The target is a pyridoxamine 5'-phosphate oxidase family protein from Acidimicrobiia.

Target sequence: MSKAVDLDQLATVIGEFPFAFLVSVAEDASPHVLSVLPRFESGTLVVDGVGRHTQANVGASGRATLVWPPTDPADFSLIVDGAATCVGSTLRIEPTSGIYHRPAVDADGTRTGSDCAPISSPTP

Starting nanobody, numbered sequentially rather than by an antibody scheme: EVQLLESGGGLVQAGDSLRLSCAASGRTSSIRTMGWFRQAPGKEREFVAAISWSDGSTYYADSVKGRFTISRDNAKNTVYLQMNSLKPEDTAIYYCAASPSRRLRLLLNDLLLDYWGQGTQVTVSS

Computed backbone of the complex, before any changes:
């Protein structure tokens, strides 16, 4: 079973990040990426002022991804995928999955893979 | 590389106070944030409090806010949890944890913590 995104945790942790990248994908699989300042509103991530390419991509796919990059390169990124809709230039994303991700390193600082954790509440 | 050792647990009565200590050793220069978690029998481990190593800012779980105070002594590489007005529902094994992340609120997710102590038992009788 997949874990639901913990919306309270998400709302709390995004405040630690100054901005995100918004990713949408055209019908020809071309990615469109831009820097955005998403806000959290009643369980939904909202991006104001998205342009025509994002509107078209979301209109066709119904999906979008937000990536909050770390300030420190070795620290966690926050990555949220969701169902997306645009009304005019306002994009709304309902999170469907979310993870923390960072490069994994050994005690000597050598890359060994990735560390990932879901944005979810602990379960018994 | 980083070792954490909790102390100060014990048996107390409701309303009493208790102070936990967590001493860090090893490669402690990589630590940016530290915190306390607790796990009662049959329950999930839960976040209690966190502190920033650099500026001393703190973050508390709602259930302990106003009763517990986290503090640090950078010279001793030690964090403390002052627990006042203890209740039977505070009974748990208390764990110290540490992270290289500067982002204090990431400590809400215990899967993100790199280093953990073995825990110290706190028992509050009514």
């Amino acid at each position: 079973m997949s874990k639901a995104v913990d919306l309270d945790q998400l709302a709390t942790v995004i405040g630690e990040f100054p901005f995100a990248f918004l990713v949408s994908v055209a019908e020809d699989a071309s990615p469109h990426v831009l820097s955005v300042l998403p806000r959290f509103e009643s369980g939904t991530l909202v991006v104001d002022g998205v342009g025509r390419h994002t509107q078209a991509n979301v209109g066709a796919s119904g999906r979008a991804t937000l990536v909050w990059p770390p300030t420190d390169p070795a620290d966690f990124s926050l990555i949220v995928d969701g169902a997306a809709t645009c009304v005019g230039s306002t994009l709304r994303i309902e999170p469907t999955s979310g993870i923390y991700h960072r490069p994994a390193v050994d005690a000597d600082g050598t890359r060994t893979g990735s560390d990932c954790a879901p944005i979810s509440s602990p379960t018994p | 590389e980083v070792q954490l050792l909790e102390s100060g647990g014990g048996l107390v009565q409701a309303g009493d106070s208790l102070r936990l200590s967590c001493a860090a050793s090893g490669r402690t220069s990589s630590i940016r944030t530290m915190g306390w978690f607790r796990q009662a029998p049959g329950k999930e481990r839960e976040f209690v409090a966190a502190i920033s190593w650099s500026d001393g800012s703190t973050y508390y779980a709602d259930s302990v806010k106003g009763r517990f105070t986290i503090s640090r002594d950078n010279a001793k590489n030690t964090v403390y949890l002052q627990m006042n007005s203890l209740k039977p529902e505070d009974t748990a094994i208390y764990y110290c944890a540490a992270s290289p992340s500067r982002r204090l609120r990431l400590l809400l997710n215990d899967l993100l913590l790199d280093y953990w102590g073995q825990g110290t038992q706190v028992t509050v009788s009514s």

All structures and binding effects here are computed predictions, not laboratory measurements.

The first step is D114E in the binder's CDR3, where Asp114 forms a salt bridge with the target's Arg102. The swap is strongly disfavored by the calculation. The nanobody no longer has a reliable placement on the target. Since the charge is unchanged, the extra methylene probably puts the carboxylate where it fits poorly.

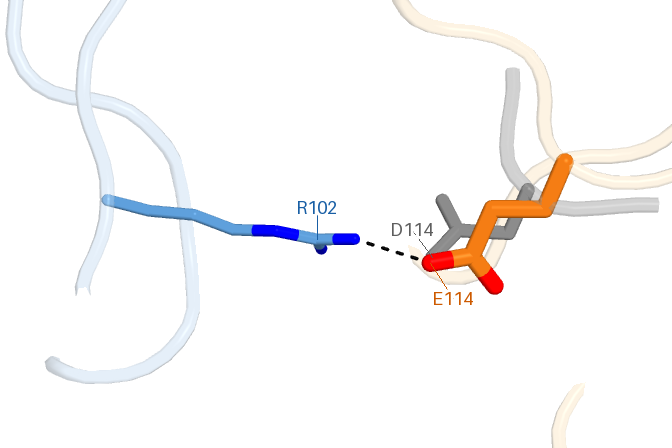
D114E beside the target's Arg102, with the old side chain in gray, the new one in orange and target residues in blue. These views use one predicted model apiece and draw its polar contacts as dashes; only those that persist from model to model count as bonds in the text.

Back on the starting design, L111Y and L112I change two CDR3 leucines: Leu111 rests on the target's Ala117, and Leu112 against its Phe76 and Tyr100. The calculation disfavors the pair. No dependable complex emerges. Tyrosine may be too bulky, or beta-branched isoleucine may meet the rings poorly, but the effects cannot be separated.

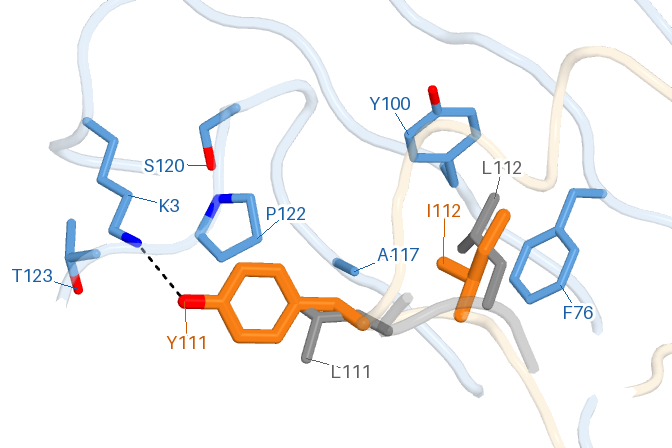
L111Y and L112I, with target residues including Phe76, Tyr100 and Ala117.

Next come R27H and L111I. Arg27, in CDR1, hydrogen-bonds to the backbone of the target's Ala107, while Leu111 covers its Ala117. This combination is heavily disfavored, and the docking becomes uncertain. Histidine may be too short to reach that backbone, though the reshaped side chain at 111 could equally be responsible.

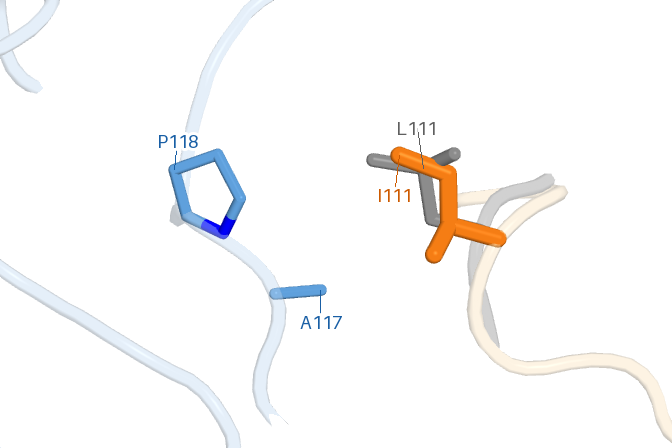
L111I next to the target's Ala117 and Pro118.

L104M alters a CDR3 leucine that only grazes the target's Glu16, and comes with D114E at the salt bridge to the target's Arg102. The result is strongly disfavored, with no trustworthy binding mode. D114E did as much alone, so we learn little about the methionine.

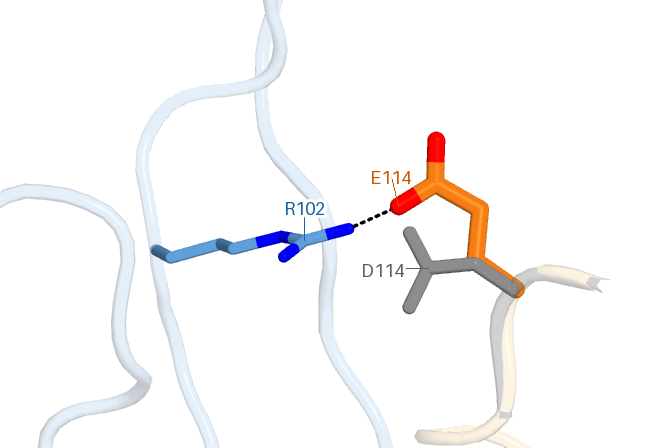
D114E and the target's Arg102.

P100H and L112S replace a CDR3 proline that brushes the target's Arg102 and the leucine lying on its Phe76 and Tyr100. The calculation disfavors this by a wide margin and cannot place the binder with confidence. A small polar serine would plausibly leave those rings poorly covered, although the histidine may contribute.

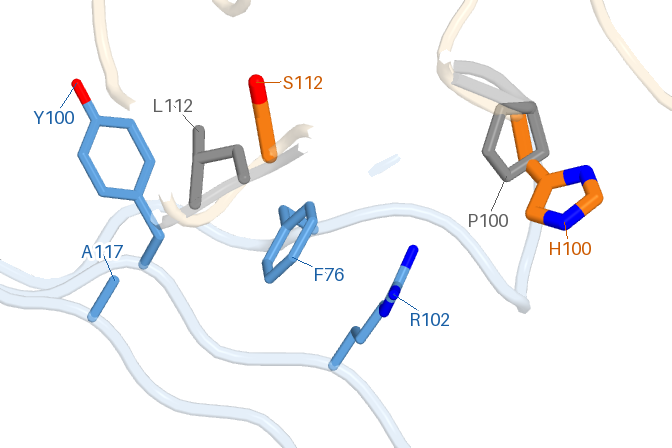
P100H and L112S laid onto the earlier design's pose, with the target's Phe76, Tyr100, Arg102 and Ala117.

R103K changes a CDR3 arginine with many target partners: hydrogen bonds to Thr71 and the Glu16 backbone, packing against Glu16, Phe17 and Pro70, and a salt bridge with Asp75. The swap is strongly favored by the calculation and gives the best design so far. Lysine keeps both hydrogen bonds and the packing on Glu16 and Phe17, but gives up Pro70 and Asp75. Its slimmer tip may settle more easily here; the contacts themselves do not explain the gain.

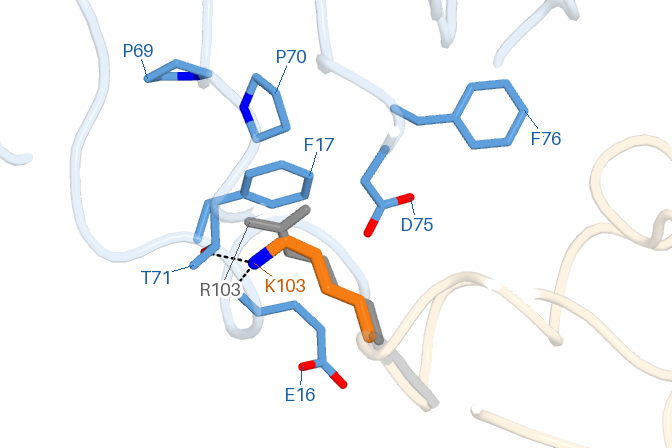
R103K among the target's Glu16, Phe17, Pro70, Thr71 and Asp75.

With Lys103 carried forward, the next step combines R32N and R105L. Arg32 in CDR1 has no lasting target contact, whereas Arg105 in CDR3 lies along the target's Thr12 and Glu16, holding the latter by a salt bridge and a backbone hydrogen bond. The pair is sharply disfavored. Leu105 retains the packing and backbone bond without the salt bridge, and Asn32 remains unengaged. The binder's Glu44 and Leu108 also leave the target's Pro122 and Thr12, respectively. Leucine may be a poor neighbor for an acid, but an indirect effect of Asn32 is possible too.

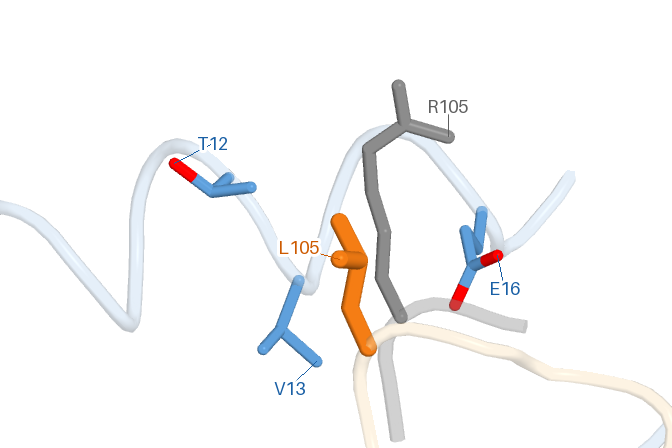
R105L against the target's Thr12, Val13 and Glu16.

K103L and R105K change both basic residues around the target's Glu16: the lysine bonded to its backbone and to Thr71, and the arginine paired with its carboxylate. Here the calculation strongly disfavors the variant. Leu103 keeps its packing but loses both hydrogen bonds, while Lys105 adds contact with the target's Val13 and lacks the salt bridge. Several neighboring contacts shift as well. Removing the donor at 103 is a likely cost, though this step does not isolate it.

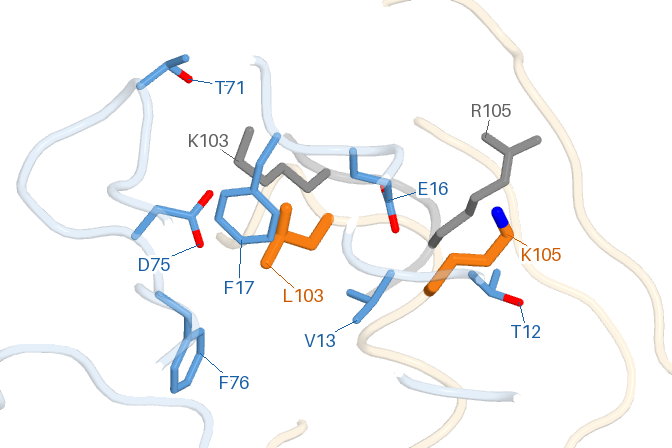
K103L and R105K, with target residues including Thr12, Glu16, Phe17 and Thr71.

K103R restores arginine at the site bonded to the target's Glu16 and Thr71, while L112F enlarges the leucine on its Phe76 and Tyr100. Together they are greatly disfavored, leaving no convincing complex. The reversion presumably surrenders the earlier gain. Yet this sequence differs from the start only by Phe112, so the uncertain placement suggests that a ring fits badly there.

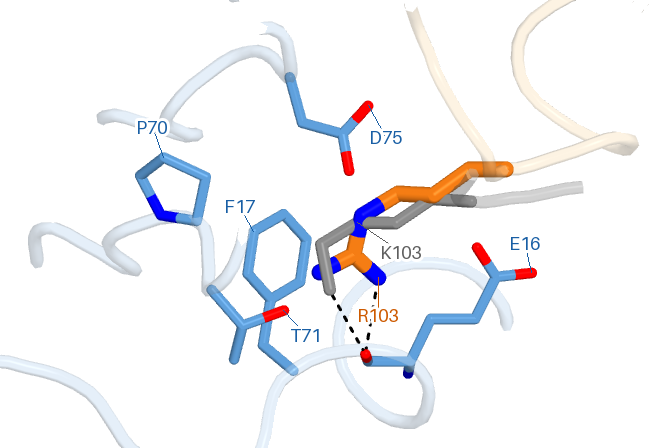
K103R near the target's Glu16, Phe17, Pro70, Thr71 and Asp75.

P100R and R105K replace the proline skimming the target's Arg102 and the arginine salt-bridged to its Glu16. The calculation favors this pair, and both swaps join the best design so far. Arg100 reaches a salt bridge with the target's Asp115, despite the like charge of the target's Arg102 nearby. Lys105 keeps the packing and backbone bond without a salt bridge, so that bridge appears dispensable here. The binder's own Arg102 gains a backbone hydrogen bond to the target's Asp75, while Leu104 loses one to Glu16. The new charge pair may explain the gain, but neither swap is tested alone.

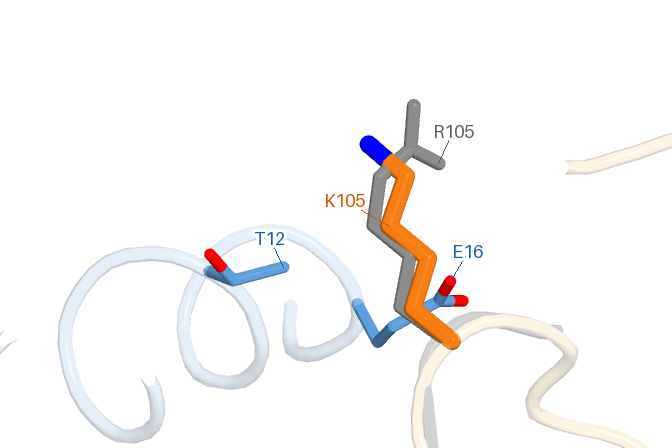
R105K alongside the target's Thr12 and Glu16.

R102S and L108I follow, both in CDR3. The binder's Arg102 makes that backbone bond to Asp75, and Leu108 leans on the target's helical Gln9 and Thr12. This step is favored and becomes the best design so far. Ser102 keeps the backbone bond and adds a side-chain hydrogen bond to Asp75. Ile108 holds the same partners as leucine, and the binder's Asn109 gains packing against the target's Tyr100. A short hydroxyl seems well suited to the carboxylate, although isoleucine may share the credit.

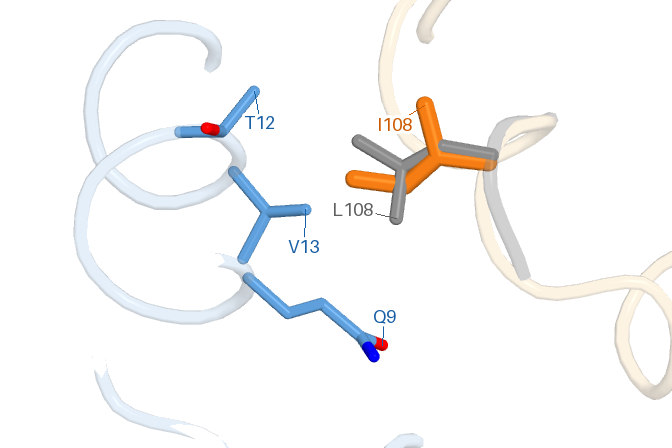
L108I beside the target's Gln9, Thr12 and Val13.

On that background, Y59F changes a CDR2 tyrosine in faint contact with the target's Thr12, and D114G removes the carboxylate paired with the target's Arg102. The calculation strongly disfavors the result. Phe59 now sits against Thr12 and some packing shifts elsewhere, but Gly114 holds nothing steadily. The lost salt bridge, perhaps with a looser backbone, is the likelier cause, given how sensitive this position is to glutamate.

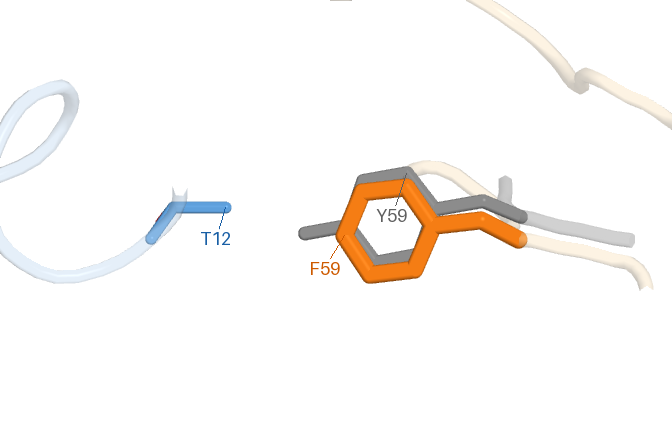
Y59F and the target's Thr12.

R100K and L106E alter the arginine bridging to the target's Asp115 and a CDR3 leucine nestled among its Val13, Phe76 and Tyr100. The combination is disfavored. Lys100 makes only glancing contacts, and Glu106 stays on the rings but leaves Val13. The binder's Asp114 now lies near the like-charged Asp115, and its Ser101 loses a hydrogen bond to Asp75, though its Lys103 and Leu104 pick up contacts. Both the missing bridge and an acid in a hydrophobic patch are plausible costs.

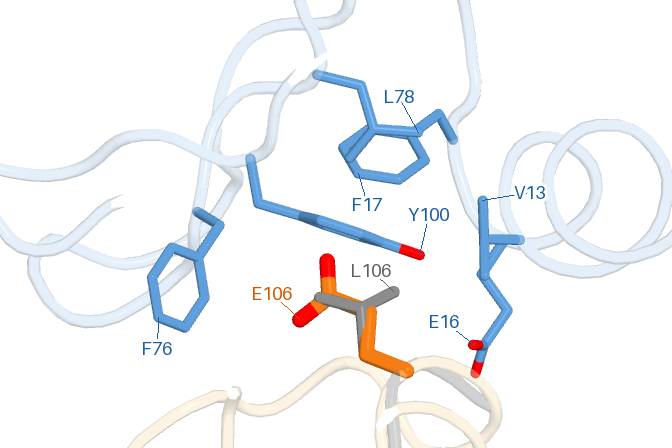
L106E, with target residues including Val13, Phe76 and Tyr100.

R100P takes away the partner of the target's Asp115, while N109D changes a CDR3 asparagine that touches the target's Gln9 and Tyr100 and hydrogen-bonds to Gln9 and the Pro118 backbone. This step is heavily disfavored by the calculation. Pro100 scarcely reaches the target's Arg102, Asp109 retains only packing on Gln9, and the binder's Lys105 loses its backbone bond. Aspartate lacks the amide donor that a backbone carbonyl needs, which probably compounds the loss at 100.

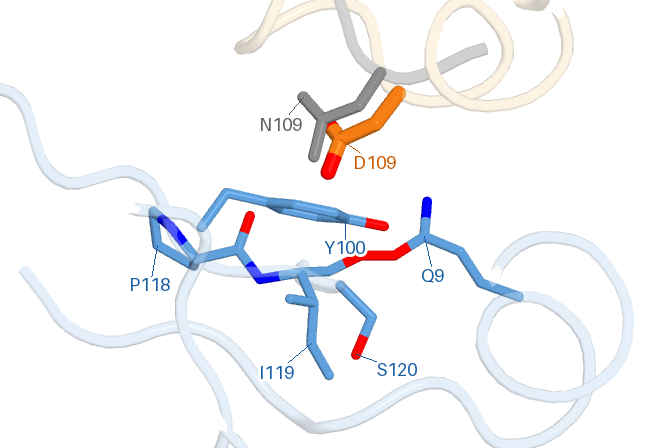
N109D, with target residues including Gln9, Tyr100 and Pro118.

Y59L and L112E replace the tyrosine grazing the target's Thr12 and the leucine covering its Phe76 and Tyr100. The calculation strongly disfavors them and finds no reliable arrangement of the complex. A charge against those rings is the natural suspect, although Leu59 cannot be excluded.

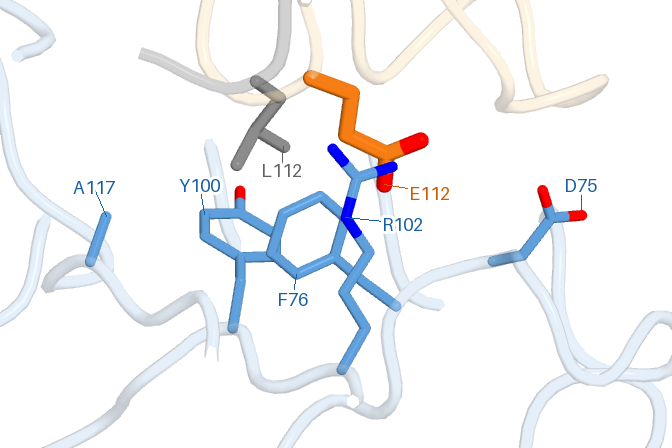
L112E, with target residues including Phe76, Tyr100 and Arg102.

The best design overall carries P100R, R102S, R103K, R105K and L108I, all in CDR3, and is strongly favored over the start, with a confidently predicted interface.

Final sequence: EVQLLESGGGLVQAGDSLRLSCAASGRTSSIRTMGWFRQAPGKEREFVAAISWSDGSTYYADSVKGRFTISRDNAKNTVYLQMNSLKPEDTAIYYCAASRSSKLKLLINDLLLDYWGQGTQVTVSS

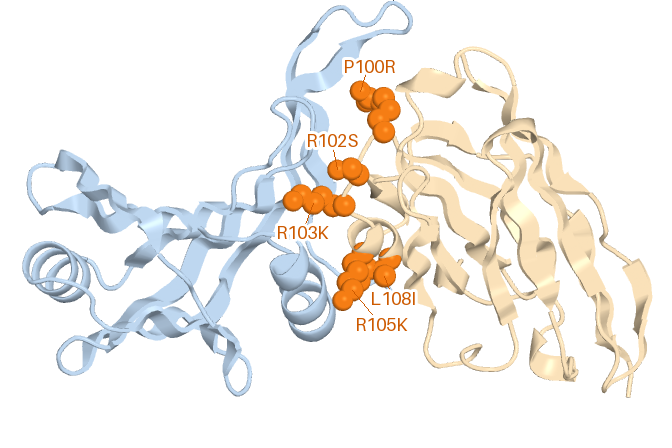
The whole final complex, with the target in pale blue, the binder in pale orange and the side chains that differ from the start as orange spheres.

Against this target, the predictions favor a CDR3 that combines aliphatic packing with closely fitted polar contacts. Binder Leu106 and Leu112 cover the target's Phe76 and Tyr100, Leu111 rests on Ala117, and Ile108 meets the helix at Gln9 and Thr12. The clearest preferences, from single swaps, are for lysine over arginine at binder position 103, beside the target's Glu16 and Phe17, and aspartate over glutamate at 114, facing the target's Arg102. Paired swaps support binder Arg100 for the target's Asp115, Ser102 alongside Ser101 for Asp75, Lys105 along Thr12 and Glu16, and Asn109 for Gln9 and the Pro118 backbone.

The predictions disfavor designs with acids at binder positions 106, 109 or 112, leucine at 103 or 105, or any tested replacement of Leu111, Leu112 or Asp114. Most of those warnings rest on paired swaps, but at 114 even one added methylene is enough to count heavily against a design.